# A nanobody against acyl carrier protein

A phenylalanine lies among the leucines on a helical face of this acyl carrier protein from Streptomycetaceae, forming an oily patch bordered by charged side chains. All structures and binding effects described here come from computation, not experiment.

Target: MADLRADVVAFLRSRRPDLADIPPDLDLIEAEILDSLGFMVLLTLLEERTGHEFDLDTVTREDYRTLARMEERLLARLPDPGPGSGARLPAAGPGGREGRA

Starting nanobody: QVQLVESGGGLVQAGGSLRLSCAASGFTGKPIITWWYRQAPGKEREWVAAITLRRGRTWYADSVKGRFTISRDNAKNTVYLQMNSLKPEDTAVYYCNVVELIRPFIVQDYWGQGTQVTVSA

Structure prediction before any mutation:
């Protein structure tokens, strides 16, 4: 849904408030807007918002490299968010592989 | 005012164990994630482990996987790091960081002051 894209943009702009616009093909990793920890936060927020659980073993850096990639690979497959839903969390930490609890 | 208090550090022999605590208070929003980081002298701060507070999902850096376990006690607003099979290279100041959701998709994080862990040979 368009609401999820706006939510992701709000998250990214909260980290880089100097950006008026985030082009869909901007490399968020190279621009230092999003790293693996920030992505883990974003995934948590998306899971809380939608109720979906991402398979952390299959989520990679390419999934969050650009807004276009996130929309194609992550957002388009999510159920519509319910009012008041929270999001859920993410993939590997910056220097390591994720564990399971 | 948000406060994070780490405790449980100290001096321990190699092979030993310590349990660190991160007690949190003062949130007005929803805390969602706790990170543990560490910083050895002369090195950059490095991430160690993470836990999501609602579902309890966990992640670990490769250097600590299998030896460290992160857990939470939501009733006490406290996150723990159980450190087993400690090595001299685990010597560092350990910090907790809590991510709070303050508005939809807007987060803020907070750092504790750290607790020293020293592992002697």
């Amino acid at each position: 849904m368009a609401d999820l894209r706006a939510d992701v943009v709000a998250f990214l702009r909260s980290r880089r408030p100097d950006l008026a616009d985030i082009p869909p093909d901007l490399d968020l990793i190279e621009a230092e807007i999003l790293d693996s920890l920030g992505f883990m936060v974003l995934l948590t927020l998306l899971e809380e918002r939608t109720g979906h659980e991402f398979d952390l073993d299959t989520v990679t850096r390419e999934d969050y490299r650009t807004l276009a990639r996130m929309e194609e690979r992550l957002l388009a497959r999510l159920p519509d968010p319910g009012p008041g839903s929270g999001a859920r969390l993410p993939a590997a930490g910056p220097g390591g592989r994720e564990g399971r609890a | 005012q948000v406060q994070l208090v780490e405790s449980g550090g100290g001096l321990v022999q190699a092979g030993g164990s310590l349990r660190l605590s991160c007690a949190a208070s003062g949130f007005t929003g929803k805390p969602i994630i706790t990170w543990w980081y560490r910083q050895a002298p002369g090195k950059e701060r490095e991430w160690v482990a993470a836990i999501t507070l609602r579902r309890g999902r966990t992640w670990y850096a490769d250097s600590v996987k299998g030896r460290f376990t992160i857990s939470r006690d939501n009733a006490k607003n406290t996150v723990y790091l159980q450190m087993n099979s400690l090595k001299p290279e685990d010597t560092a100041v350990y910090y907790c960081n809590v991510v709070e959701l303050i508005r939809p998709f807007i987060v803020q994080d907070y750092w504790g002051q750290g607790t020293q862990v020293t592992v002697s040979a």

Numbering is sequential along each chain. Edited residues are the nanobody's, and the residues they touch are the target's. Each trial starts from the template, the best design so far, and only improvements carry forward.

## Trial 1: R55->A + F105->R

R55 in CDR2 forms a salt bridge with E53, while F105 in CDR3 nestles among D7, F11, L42, L45, L46 and R49. Against the template, the variant ranks far lower for predicted binding. No reliable pose emerges. Burying a charge among leucines is probably costly, though losing the bridge may contribute.

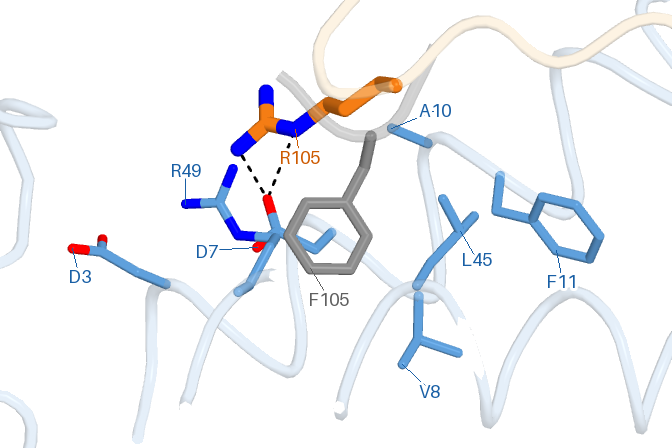
F105->R near target D7, F11 and L45, with the old side chain gray, the new orange and target residues blue. In every panel, a dashed line is a polar contact in that particular model; the description keeps to bonds found in a majority of the models.

## Trial 2: W35->H + F105->W

W35 in CDR1 covers L37, M40 and V41, and F105 occupies the leucine-lined pocket. Following these edits, modelled binding is essentially unchanged. H35 touches only L37, while W105 loses F11 but hydrogen-bonds to D7. The pocket seems to accept a larger aromatic ring.

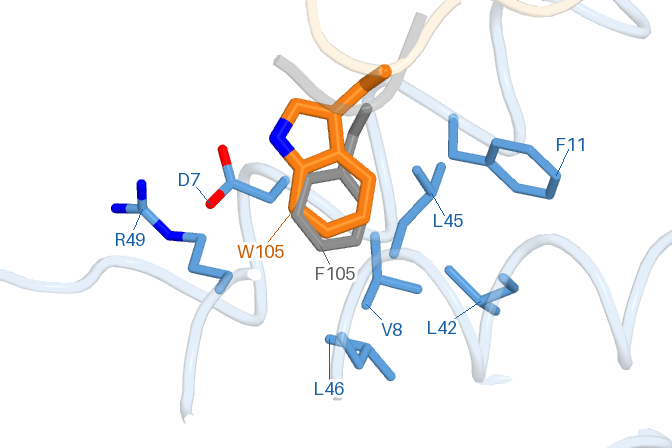
F105->W among target D7, F11, L42 and L46.

## Trial 3: K30->R + I33->E

In CDR1, K30 pairs with E48, and I33 rests on V41 and T44. Carrying these edits, the modelled complex appears more stable and becomes the template. R30 keeps the salt bridge, E33 keeps V41, and nanobody V107 moves from V41 and L45 onto F11. The shifted pose may help, but neither edit can be credited alone.

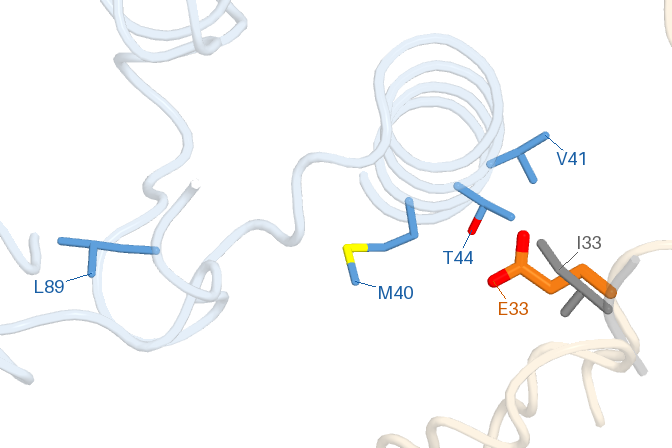
I33->E beside target M40, V41 and T44.

## Trial 4: L101->N + F105->H

L101 in CDR3 leans on L45, which also lines the pocket holding F105. The variant ranks far below the template for predicted binding. Its placement is uncertain, but both replacements are more polar and plausibly match the leucines poorly.

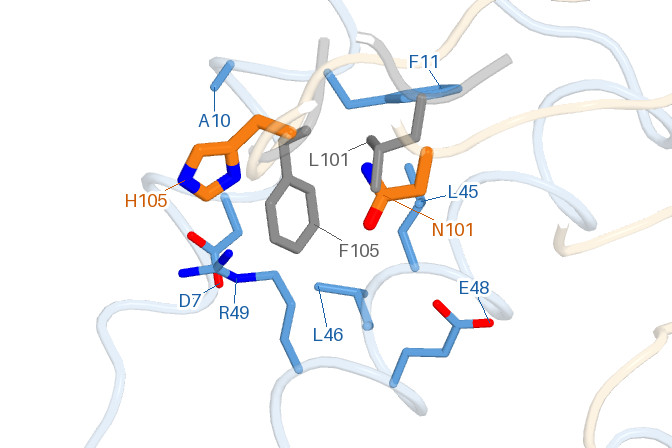
L101->N + F105->H near target F11, L45 and L46.

## Trial 5: F105->L + I106->V

F105 fills the pocket, and neighbouring I106 touches A10 and S14. After the edits, predicted binding is severely impaired. There is no dependable pose to inspect. Both side chains stay oily but shrink, suggesting that hydrophobicity alone is insufficient.

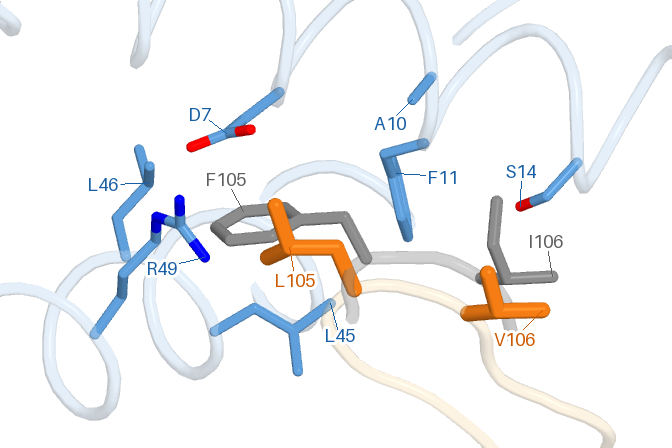
F105->L + I106->V near target A10, F11 and S14.

## Trial 6: E33->Y

E33 touches only V41. With tyrosine, the modelled complex appears less stable than the template. Y33 adds M40 and T44, yet nanobody R57 loses L56. The bulky ring may disturb nearby packing despite touching more of the target.

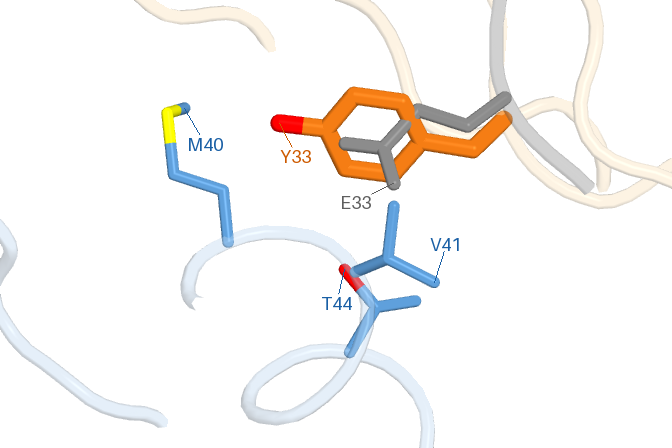
E33->Y against target M40, V41 and T44.

## Trial 7: R55->F

R55 pairs with E53. Compared with the template, the variant ranks far lower for predicted binding. F55 lies against E47 and E53, and in the shifted pose nanobody L101, F105 and I106 lose L45, F11 and A10, respectively. An oily ring probably suits this acidic edge poorly.

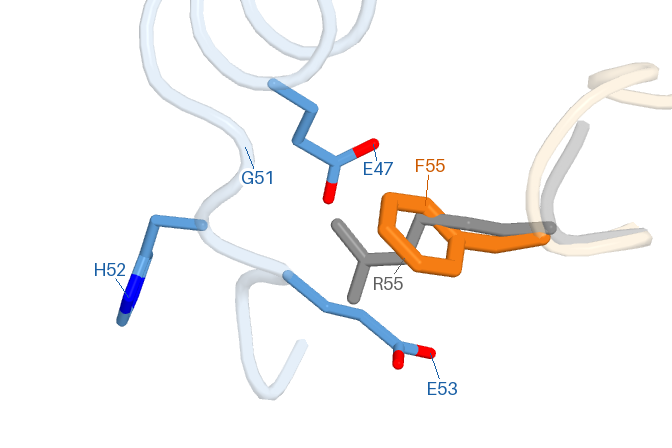
R55->F near target E47 and E53, with the old nanobody laid onto the new pose.

## Trial 8: V99->W + L101->E

In CDR3, V99 touches V41 and L101 touches L45. Following the edits, predicted binding improves, making this the template. W99 additionally reaches R15, and its broad ring may explain the gain, though the edits are not separated. E101 retains L45 despite lying near the like-charged target E48.

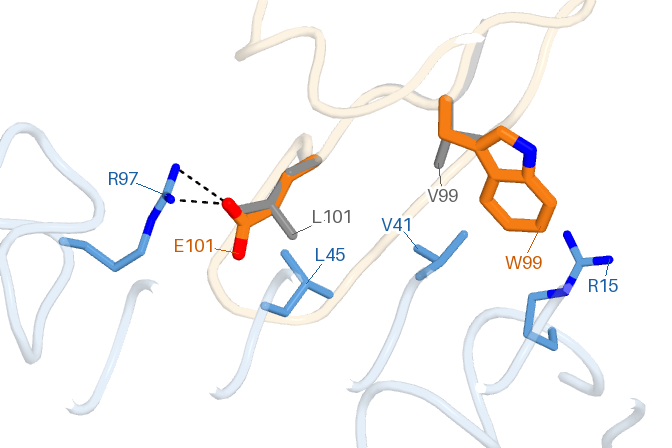
V99->W + L101->E near target R15, V41 and L45, with the old nanobody laid onto the new pose.

## Trial 9: R55->K + F105->R

R55 now pairs with E47, and F105 supplements its packing with a backbone hydrogen bond to F11. So edited, the modelled complex appears far less stable. No trustworthy pose results. Because lysine preserves the charge at 55, suspicion falls mainly on arginine at 105.

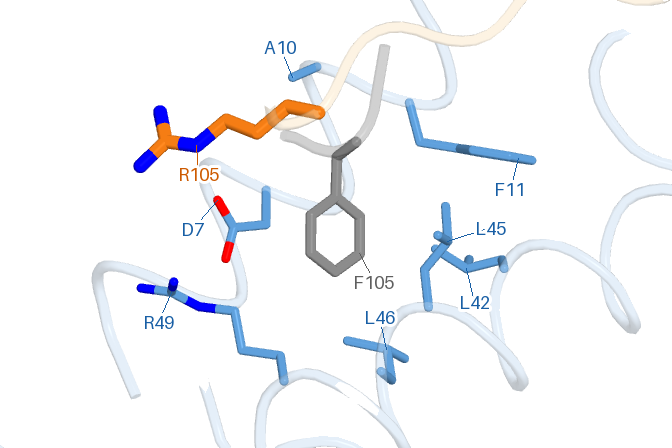
F105->R, laid onto the earlier pose, among target F11, L42, L45 and L46.

## Trial 10: W35->L

W35 contacts L37 and V41. The variant ranks above the template for predicted binding and replaces it. L35 keeps only L37, but the pose shifts and nanobody W99 gains F11. A smaller side chain may give that tryptophan room to settle.

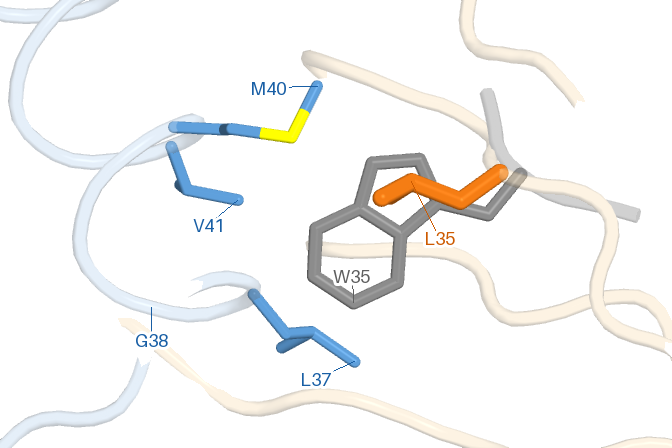
W35->L beside target L37, G38 and V41.

## Trial 11: E101->D + F105->V

E101 rests on L45, and F105 spans the pocket. After these edits, predicted binding drops sharply. D101 gains a salt bridge with R49, but V105 merely grazes D7, A10 and R49, and nanobody I106 loses A10 and S14. Valine seems too short to reach the leucines.

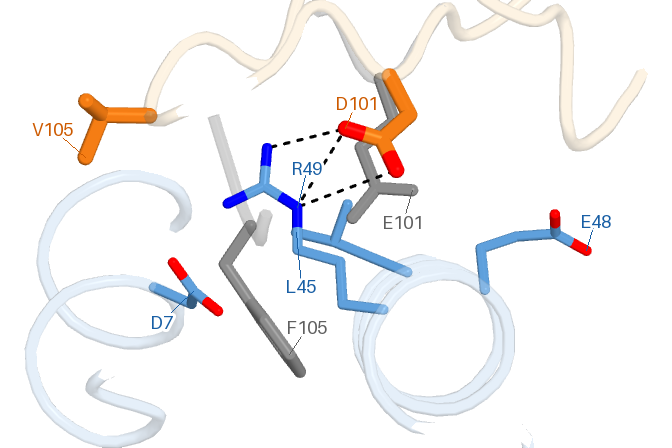
E101->D + F105->V near target D7, L45 and R49, with the old nanobody laid onto the new pose.

## Trial 12: R57->K + I106->F

R57 in CDR2 pairs with E47 and hydrogen-bonds to the F54 backbone, while I106 touches A10 and S14. Carrying both edits, the modelled complex appears about as stable as the template. K57 keeps the salt bridge and F106 keeps S14, so the lost contacts may be dispensable or offset.

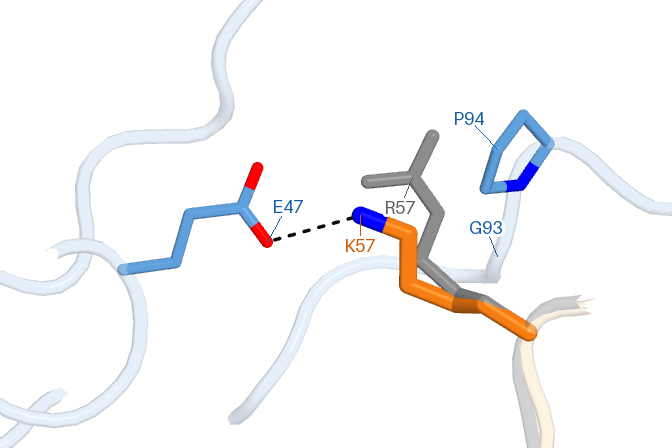
R57->K beside target E47, with the old nanobody laid onto the new pose.

## Trial 13: I32->T + R55->L

I32 in CDR1 covers V41 and L45, whereas R55 now only brushes E53. Against the template, the variant ranks lower for predicted binding. T32 scarcely reaches L45, and L55 skims E47. Lost hydrophobic packing and lost positive charge could both contribute.

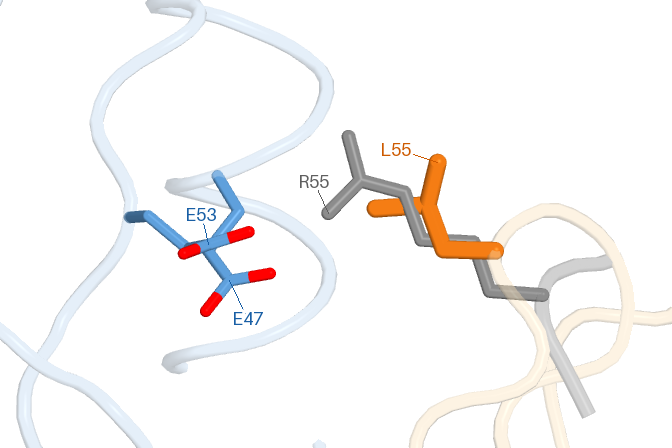
R55->L near target E47 and E53.

## Trial 14: W99->L + E101->L

W99 stretches across F11, R15, G38 and V41, and E101 touches L45. Following the edits, modelled binding is greatly impaired. L99 keeps only V41, L101 hardly meets L45, and nanobody F105 and V107 lose their backbone hydrogen bonds to F11 and S14. The large ring may help seat the whole loop.

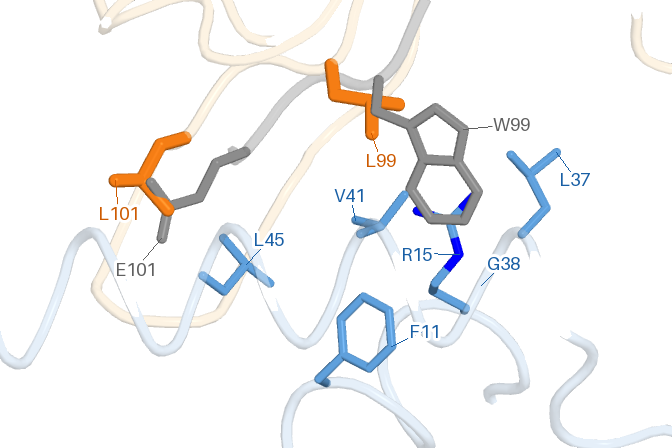
W99->L + E101->L near target F11, R15, V41 and L45.

## Trial 15: E33->N + W59->L

E33 touches V41 and hydrogen-bonds to T44, while W59 in CDR2 covers M40 and L56. With these edits, the modelled complex appears roughly as stable as before. N33 preserves the hydrogen bond and L59 keeps both partners, suggesting that neither the charge nor the ring is essential.

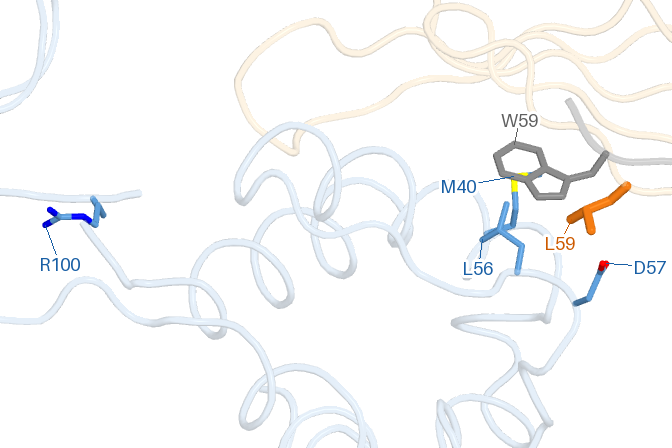
W59->L against target M40 and L56.

## Trial 16: F105->L + Q108->A

F105 fills the pocket, whereas Q108 in CDR3 only grazes R15. The variant ranks far below the template for predicted binding. L105 loses F11, L42 and L46, and A108 makes no lasting contact. Since Q108 touched so little, an underfilled pocket is the likelier cause.

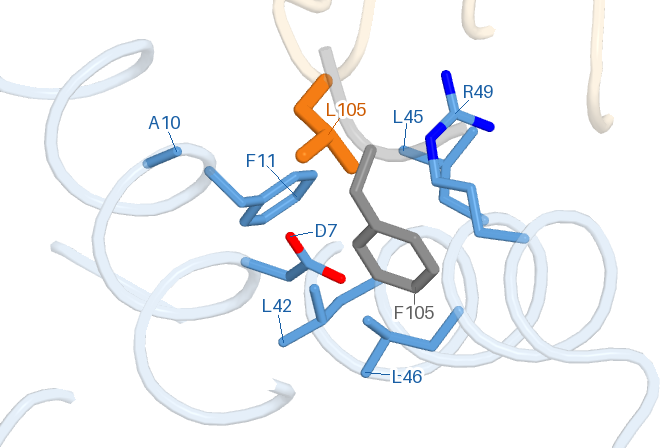
F105->L among target F11, L42, L45 and L46.

## Trial 17: E101->D + F105->Y

E101 and the pocket-bound F105 both touch L45. After the edits, predicted binding is much weaker. D101 retains L45, while Y105 keeps most pocket contacts, loses R49 and hydrogen-bonds to the L45 backbone. These modest changes do not explain so large a loss.

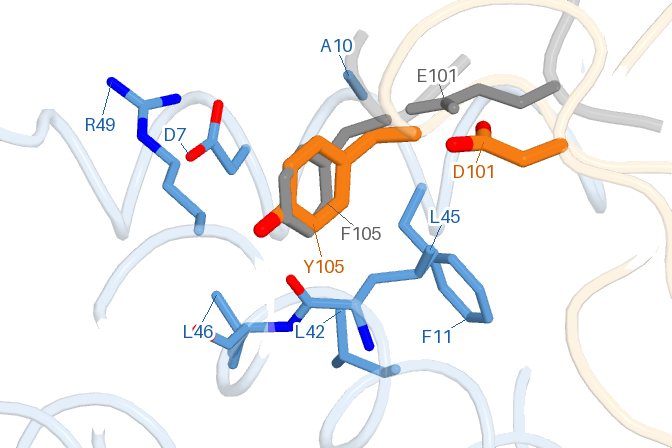
E101->D + F105->Y near target F11, L45 and R49.

## Trial 18: F105->Y + V107->T

F105 sits in the pocket, and V107 in CDR3 touches F11 and makes a backbone hydrogen bond to S14. Carrying these edits, the modelled complex appears less stable. T107 keeps both contacts and nanobody E101 gains a salt bridge with R49, but Y105 loses the backbone bond to F11. Added hydroxyls may be costly to bury here.

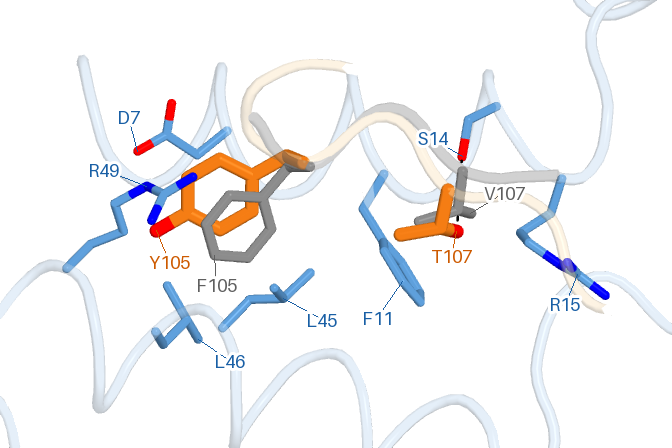
F105->Y + V107->T near target F11, S14 and L45.

## The resulting design

The best design is that of trial 10, carrying K30->R + I33->E + W35->L + V99->W + L101->E. It ranks far above the start for predicted binding, with a confidently modelled interface.

Final nanobody: QVQLVESGGGLVQAGGSLRLSCAASGFTGRPIETLWYRQAPGKEREWVAAITLRRGRTWYADSVKGRFTISRDNAKNTVYLQMNSLKPEDTAVYYCNVWEEIRPFIVQDYWGQGTQVTVSA

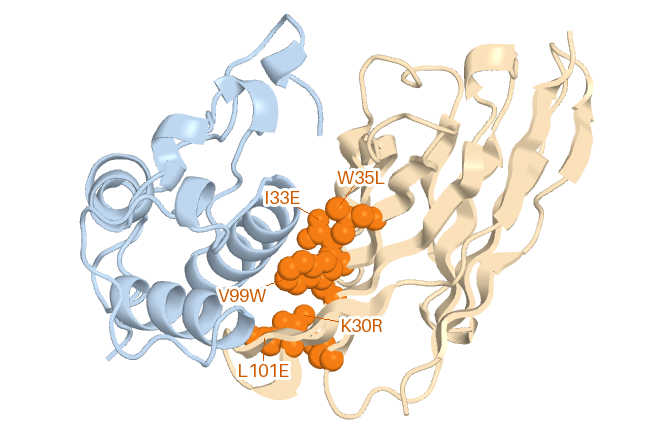
The final complex, with the target pale blue, the nanobody pale orange and side chains that differ from the start as orange spheres.

## What this target wants

The predictions favor phenylalanine at nanobody position 105, set among target F11, L42, L45 and L46. Tryptophan appears tolerable, whereas variants with aliphatic, charged or more polar replacements all fare worse, though always alongside a second edit. They also favor tryptophan at 99, spanning target F11, R15 and V41, together with leucine rather than tryptophan at 35.

Around this core, the favored nanobody has a hydrophobic residue at 32, a modest polar one at 33 facing target T44, and positive charges at 30, 55 and 57 near target E48, E53 and E47. Positions 59 and 106 seem to allow other hydrophobic side chains. The predictions argue against a bulky ring at 33, an oily residue at 55, and shrinking the aromatic side chains at 99 or 105.